# Redesigning a minibinder for a stress-response A/B barrel protein

The target is a stress-response A/B barrel domain-containing protein from Nautiliaceae.

Target sequence: MIKHVVIFKTQKNAPLNEFKKRIEDLKIYIKEIKSIEVGIDIRFDKNPSDFCVITKVENIKDLEIYATHPKHLEVIEFIKPYIKERCVVDYEK

Starting binder sequence: SRRRREARREMRELARLAGRDPPASPYEIAEAVQRILELGLVEYMSDADERLFRAIIRETFSI

Modelled complex:
């Protein structure tokens, strides 16, 4: 199993709850997603990020299918104008 | 073999799309990547082609 963890900083006006809905709905369309979760920051520490996406897939091939899926691209196009920074880690579990 | 020739042909097309100025749309590039994955062609790629394949994905879909 692979965990794909992405952390985003966004512009102030980013509609984070709509991001959460659209990203988590990808599980409906992309069978390779084992689980997907969006977390929205609630602590507001120093220099916080705004939201994260945690995606679980079986292997690298499935991660690549997810990343290039048309439904995922629709979500990317929606969120991209609001994204300031992206950090990612992919690890095997 | 037929599968190696097929992999090379598909990888050339993917590289052509990603190498345009401006690059082909993410949707066109994704379609080419999806075809390679669905046909199971990655295992027939040379090491150089596999590295380029993964680099194109990282550069194009890194959000």
């Amino acid at each position: 199993m692979i965990k794909h963890v992405v952390i985003f900083k966004t512009q102030k006006n980013a509609p984070l709850n709509e991001f959460k809905k659209r990203i988590e709905d990808l599980k409906i369309y992309i069978k390779e997603i084992k689980s997907i979760e969006v977390g929205i920051d609630i602590r507001f520490d120093k220099n916080p990020s705004d939201f994260c996406v945690i995606t679980k897939v079986e292997n690298i091939k499935d991660l690549e299918i997810y990343a290039t899926h048309p439904k995922h691209l629709e979500v990317i196009e929606f969120i991209k104008p609001y994204i300031k920074e992206r950090c990612v880690v992919d690890y095997e579990k | 073999s037929r599968r190696r020739r097929e992999a090379r042909r598909e990888m050339r097309e993917l590289a052509r799309l990603a190498g345009r100025d401006p690059p082909a749309s993410p949707y066109e590039i994704a379609e080419a990547v999806q075809r390679i994955l669905e046909l199971g062609l990655v295992e027939y790629m040379s090491d150089a082609d596999e590295r380029l394949f993964r680099a194109i994905i990282r550069e194009t879909f890194s959000i």

All structures and outcomes here are in silico predictions from a model of the interface, not measurements.

## Round 1: A30H

With A30H, in the binder's second helix, computed binding goes down. The model cannot place either the starting design or this variant reliably on the target, so no contacts explain why the larger, polar histidine fares worse than alanine. The starting design remains the current lead.

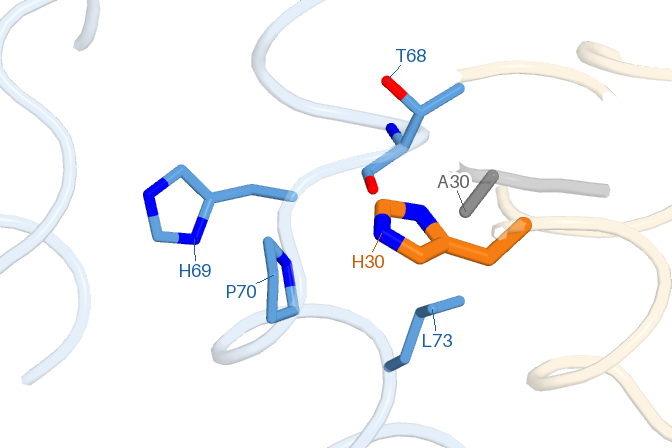
A30H near target Thr68, His69, Pro70 and Leu73, with the old side chain in gray, the new one in orange and target residues in blue. Each close-up shows one of several predicted models, with close polar atoms joined by dashes; the text counts only contacts that most of the models share.

## Round 2: R4E + L39R

R4E + L39R leaves predicted binding about the same. One substitution reverses a charge in the binder's first helix, and the other puts a charge in place of a hydrophobic leucine in the second. There is still no dependable binding mode, and neither is kept.

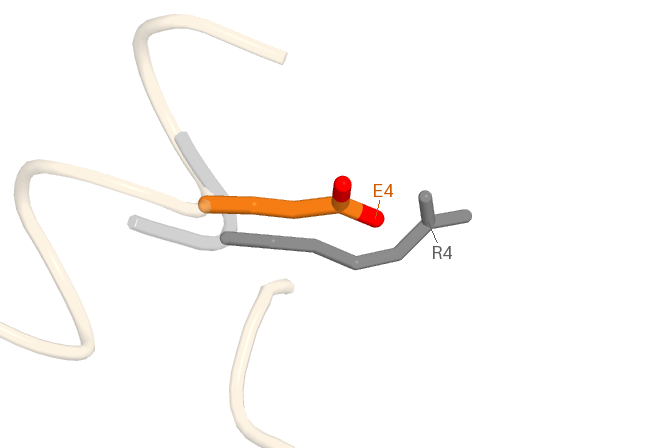
R4E, with no target residue close enough to be drawn.

## Round 3: Y27P + L37V

Y27P + L37V is a predicted loss. Both sit in the binder's second helix, and the docking remains uncertain. Proline tends to disrupt helices and valine suits them less than leucine, but neither substitution can be singled out.

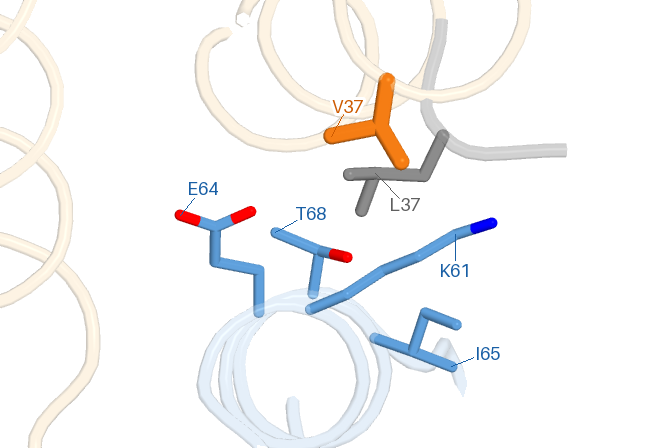
L37V beside target Lys61, Glu64, Ile65 and Thr68.

## Round 4: Y27R

Y27R makes no real difference to computed binding. Trading the binder's aromatic tyrosine for a flexible, positive arginine does not settle its position on the target, so the current lead stands.

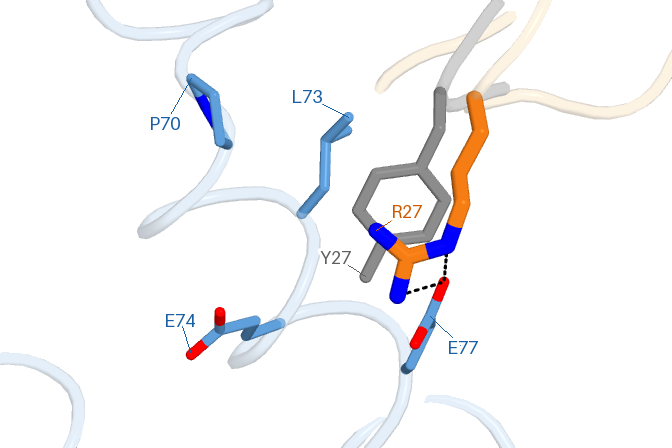
Y27R with target Pro70, Leu73, Glu74 and Glu77.

## Round 5: A30V + R54M

A30V + R54M makes the design less likely to bind, by the model. The pair adds a branched side chain to the binder's second helix and removes a charge from its third. With no trustworthy complex to inspect, the cause stays open.

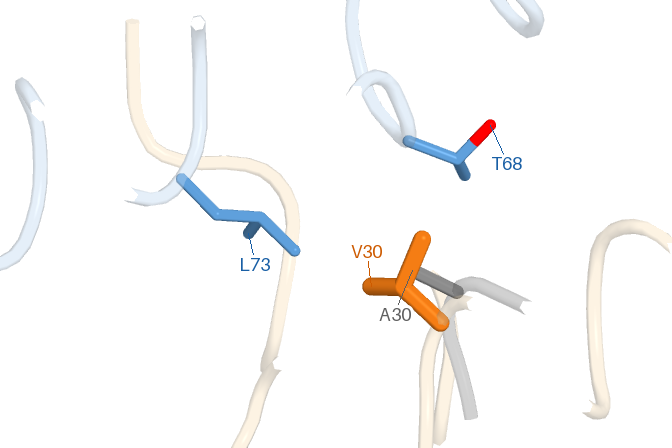
A30V next to target Thr68 and Leu73.

## Round 6: Q34D + I63W

Computed binding falls with Q34D + I63W. The binder receives a negative charge on its second helix and a bulky ring at its C-terminus, but its placement is too uncertain to explain the loss. The starting design is still the current lead.

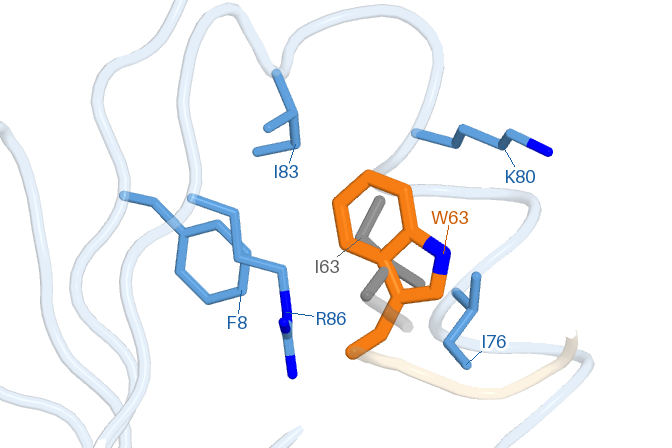
I63W among target Phe8, Ile76, Lys80, Ile83 and Arg86.

## Round 7: Q34R

Q34R brings a predicted gain. The binder now takes up a defined position, with its Arg34 hydrogen bonding to the backbone of target Ile65 and resting against target Thr68. Arginine reaches farther than glutamine and offers more hydrogen bond donors, which may help it fasten onto this target helix. The variant becomes the current lead.

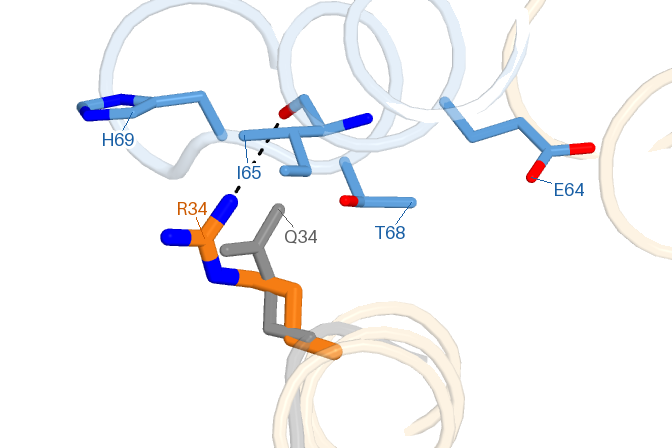
Q34R with target Glu64, Ile65, Thr68 and His69.

## Round 8: R54M

With R54M, computed binding goes down. In the current lead, Arg54 on the third helix lies against target Glu64 and forms a salt bridge with it. Methionine is long but uncharged, and the variant no longer docks reliably, suggesting that the charge pair helps position the binder. Arginine stays.

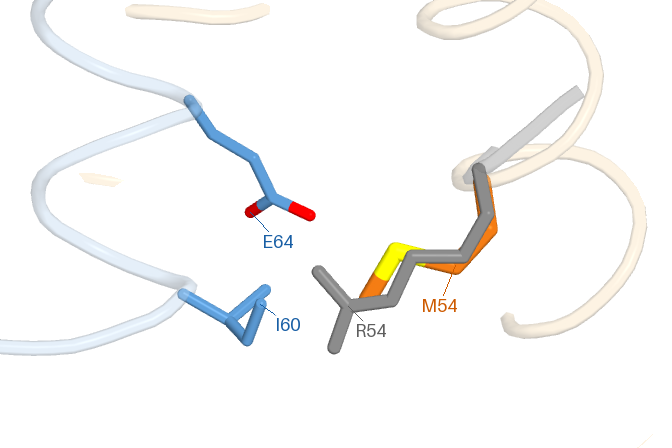
R54M beside target Ile60 and Glu64.

## Round 9: R34Q + E50A

R34Q + E50A is less likely to bind, by the model. The binder gives up the arginine that meets target Ile65 and Thr68, and its placement becomes uncertain again. Binder Glu50, on the third helix, has no lasting contact to lose, so the reversion is the likelier cause, though this pair does not isolate it.

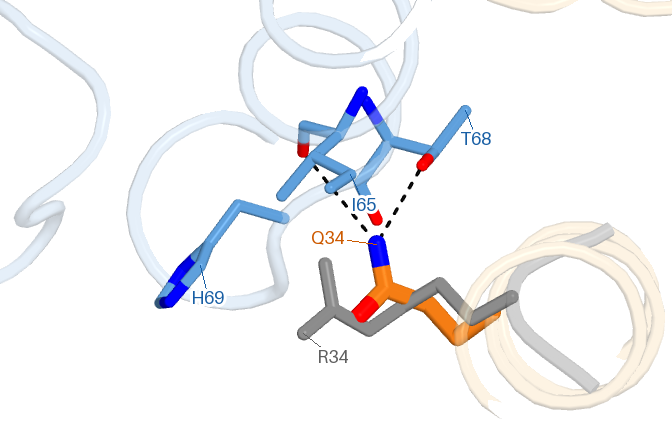
R34Q near target Ile65, Thr68 and His69.

## Round 10: S62P

Predicted binding holds level with S62P, in the binder's C-terminal loop. Like serine, proline touches target Arg86 and hydrogen bonds to it through the binder's backbone, so the serine hydroxyl seems dispensable. Binder Leu37 also picks up contact with target Ile65, but the substitution is not kept.

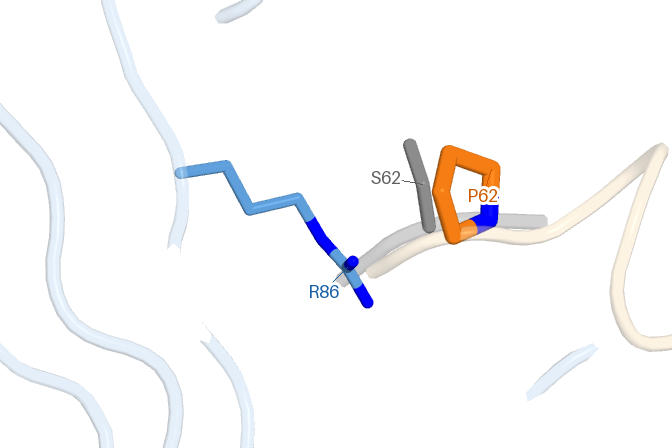
S62P next to target Arg86.

## Round 11: P26I

P26I produces a large predicted gain. Pro26, on the binder's second helix, only grazes target Leu73, whereas isoleucine settles against Leu73, Ile76 and Glu77. Its branched hydrocarbon probably covers this largely hydrophobic patch of helix better than proline's compact ring.

Elsewhere, binder Ala30 now meets target Leu73, and binder Arg58 gains hydrogen bonds to target Arg86 and Val88. Binder Tyr27 loses a hydrogen bond to target Glu77, and binder Arg54 loses its packing against target Glu64. P26I joins Q34R in the current lead.

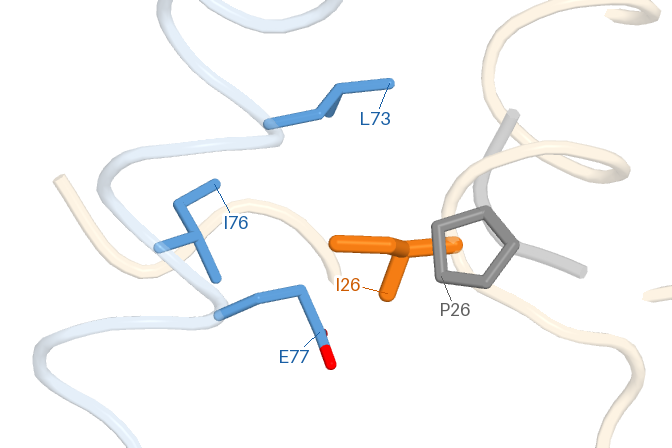
P26I with target Leu73, Ile76 and Glu77.

## Round 12: R58L

Computed binding drops sharply with R58L. Arg58 ties the binder's third helix to a target strand, bonding through its own backbone to Arg86 while leaning on Val88 and bonding to that residue's backbone. Leucine holds no stable contact, probably because it is shorter and its side chain cannot donate hydrogen bonds. Binder Ile26 also loses target Ile76, and binder Ile63 loses its backbone bond to target Tyr66.

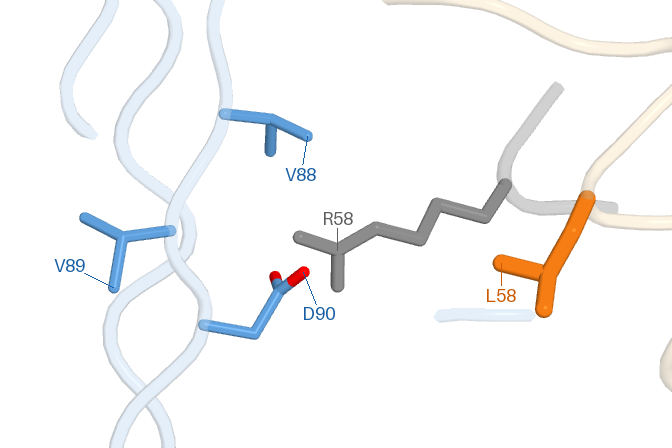
R58L beside target Val88, Val89 and Asp90.

## Round 13: Y27E + F61R

Y27E + F61R is a large predicted loss. Binder Tyr27 lies against target Leu73 and Glu77, contacts that glutamate fails to keep. In the binder's loop, Phe61 nestles among target Ala67, Thr68, Leu73 and Ile76, while its replacement ends up against the similarly positive target Arg86.

New contacts appear elsewhere, but binder Ile26 and Ala30 both lose packing. Either substitution could be responsible, since each trades an aromatic ring for a charge near a like-charged target residue.

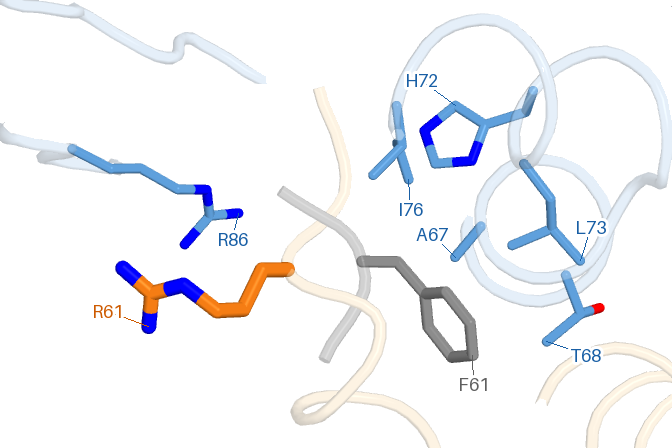
F61R among target Ala67, Thr68, His72, Leu73, Ile76 and Arg86.

## Round 14: F61M

F61M lowers computed binding. Methionine keeps contact with target Ala67 and Thr68 but lets go of Leu73, Ile76 and the backbone bond to Arg86. Binder Ile63 also parts from target Ile23. Being hydrophobic is apparently not enough here, and the breadth of the phenyl ring may be what spans the patch.

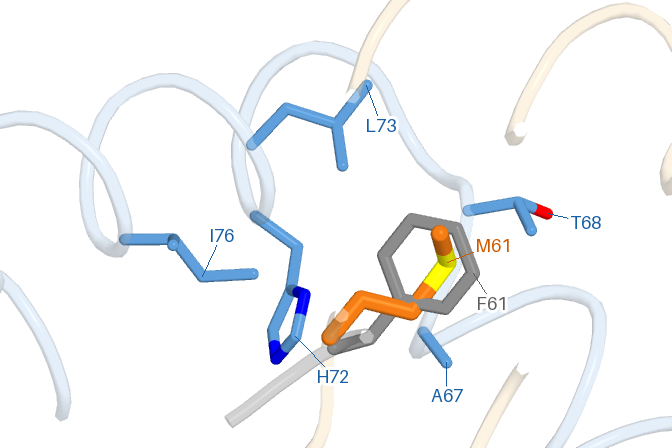
F61M with target Ala67, Thr68, His72, Leu73 and Ile76.

## Round 15: E50L + S62P

E50L + S62P makes the design more likely to bind, by the model. Binder Pro62 preserves the interactions with target Arg86 and adds packing against target Ile76, while binder position 50 has no persistent contact before or after.

Proline may stiffen the loop, and leucine may favor the third helix. S62P alone is neutral in round 10, on an earlier design, and E50L is not tested alone, so the credit cannot be assigned. Both enter the current lead.

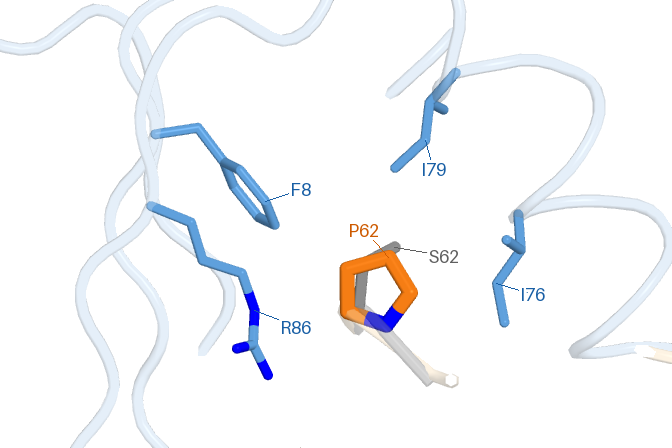
S62P near target Phe8, Ile76, Ile79 and Arg86.

## Round 16: I26W

With I26W, computed binding goes down steeply. Tryptophan still touches target Ile76 and Glu77 and now reaches Lys80, but it loses Leu73. The large, flat ring seems to sit farther along the target helix, missing the spot that isoleucine fills. The binder keeps Ile26.

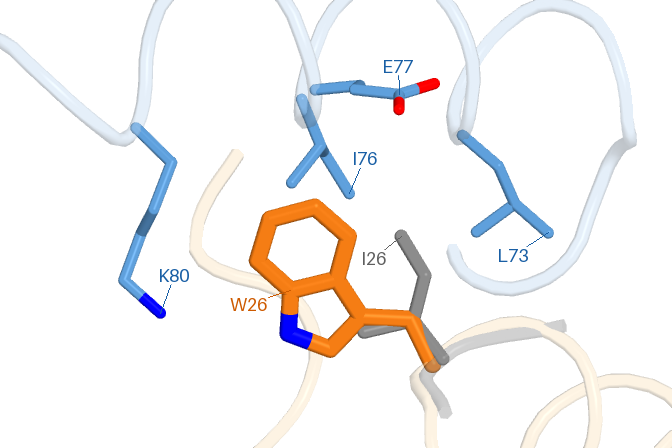
I26W beside target Leu73, Ile76, Glu77 and Lys80.

## Round 17: R54I + I57M

R54I + I57M is much less likely to bind, by the model. In the current lead, Arg54 touches target Ile60 and pairs with target Glu64, which binder Ile57 also rests against. Neither replacement keeps a steady contact, and binder Ala30, Leu37 and Phe53 lose packing too. Losing the salt bridge fits round 8, although I57M may add to the damage.

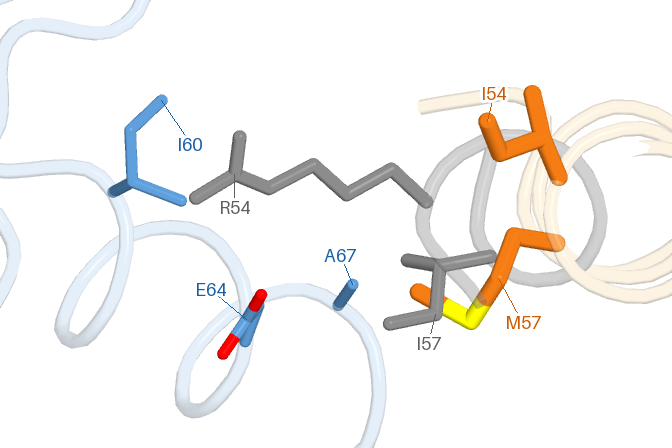
R54I and I57M with target Ile60, Glu64 and Ala67.

## Round 18: L37I + I63T

L37I + I63T leaves computed binding essentially unchanged. Binder Ile37 retains leucine's contacts with target Glu64 and Ile65 and adds Lys61. At the binder's tip, Thr63 still meets target Phe8 and hydrogen bonds to His4, Tyr66 and His72, but gives up packing against Ile23, Val75 and Ile76. Binder Arg54 also loses target Ile60. The substitutions may each be tolerated or may offset one another, and neither is kept.

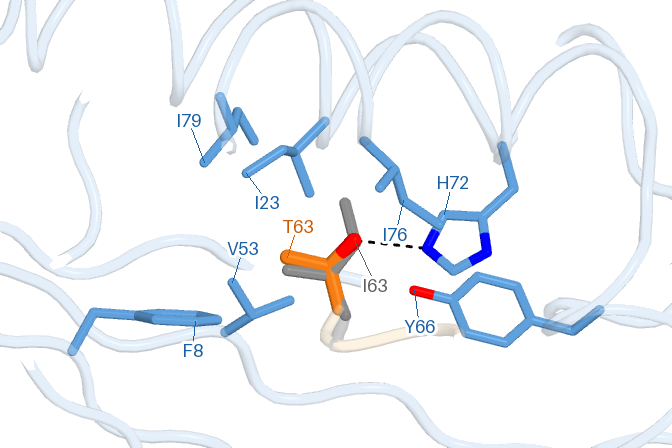
I63T among target Phe8, Ile23, Val53, Tyr66, His72, Ile76 and Ile79.

## Round 19: R58E

R58E gives a predicted loss. In the current lead, Arg58 has a salt bridge to target Asp90 alongside its hydrogen bonds to target Arg86 and Val88. Glutamate exchanges all of this for a salt bridge with Arg86, which apparently cannot replace arginine's wider hold on the strand.

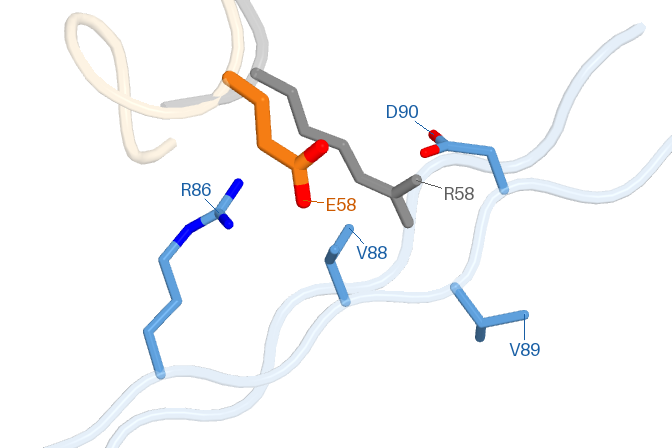
R58E beside target Arg86, Val88, Val89 and Asp90.

## The final design: P26I + Q34R + E50L + S62P

The best design is the one from round 15. It shows a large predicted gain over the start, and the model is confident in its interface.

Final binder sequence: SRRRREARREMRELARLAGRDPPASIYEIAEAVRRILELGLVEYMSDADLRLFRAIIRETFPI

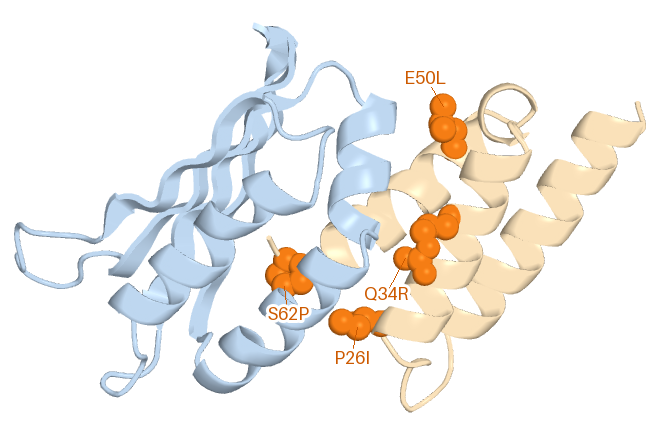
The final complex, with the target in pale blue, the binder in pale orange and side chains that differ from the start as orange spheres.

## What this target wants from a binder

The predictions favor well-fitted hydrophobic side chains over the target's helical surface around Thr68, Leu73 and Ile76. At binder position 26, isoleucine does much better than proline or tryptophan. At position 61, phenylalanine does better than methionine. Binder Tyr27 and the small Ala30 complete this patch.

Around it, the model favors arginine at binder positions 34, 54 and 58. Arg34 lies against target Thr68, Arg54 pairs with target Glu64, and Arg58 reaches the target strand at Arg86, Val88 and Asp90. The binder's tail adds backbone hydrogen bonds and seems more tolerant of side chain changes, with Pro62 favored in combination with Leu50.

The changes to avoid, by these predictions, are replacing those arginines, oversizing position 26, and giving up the ring at position 61, whether alone or as part of a swap of both Tyr27 and Phe61 for charged residues.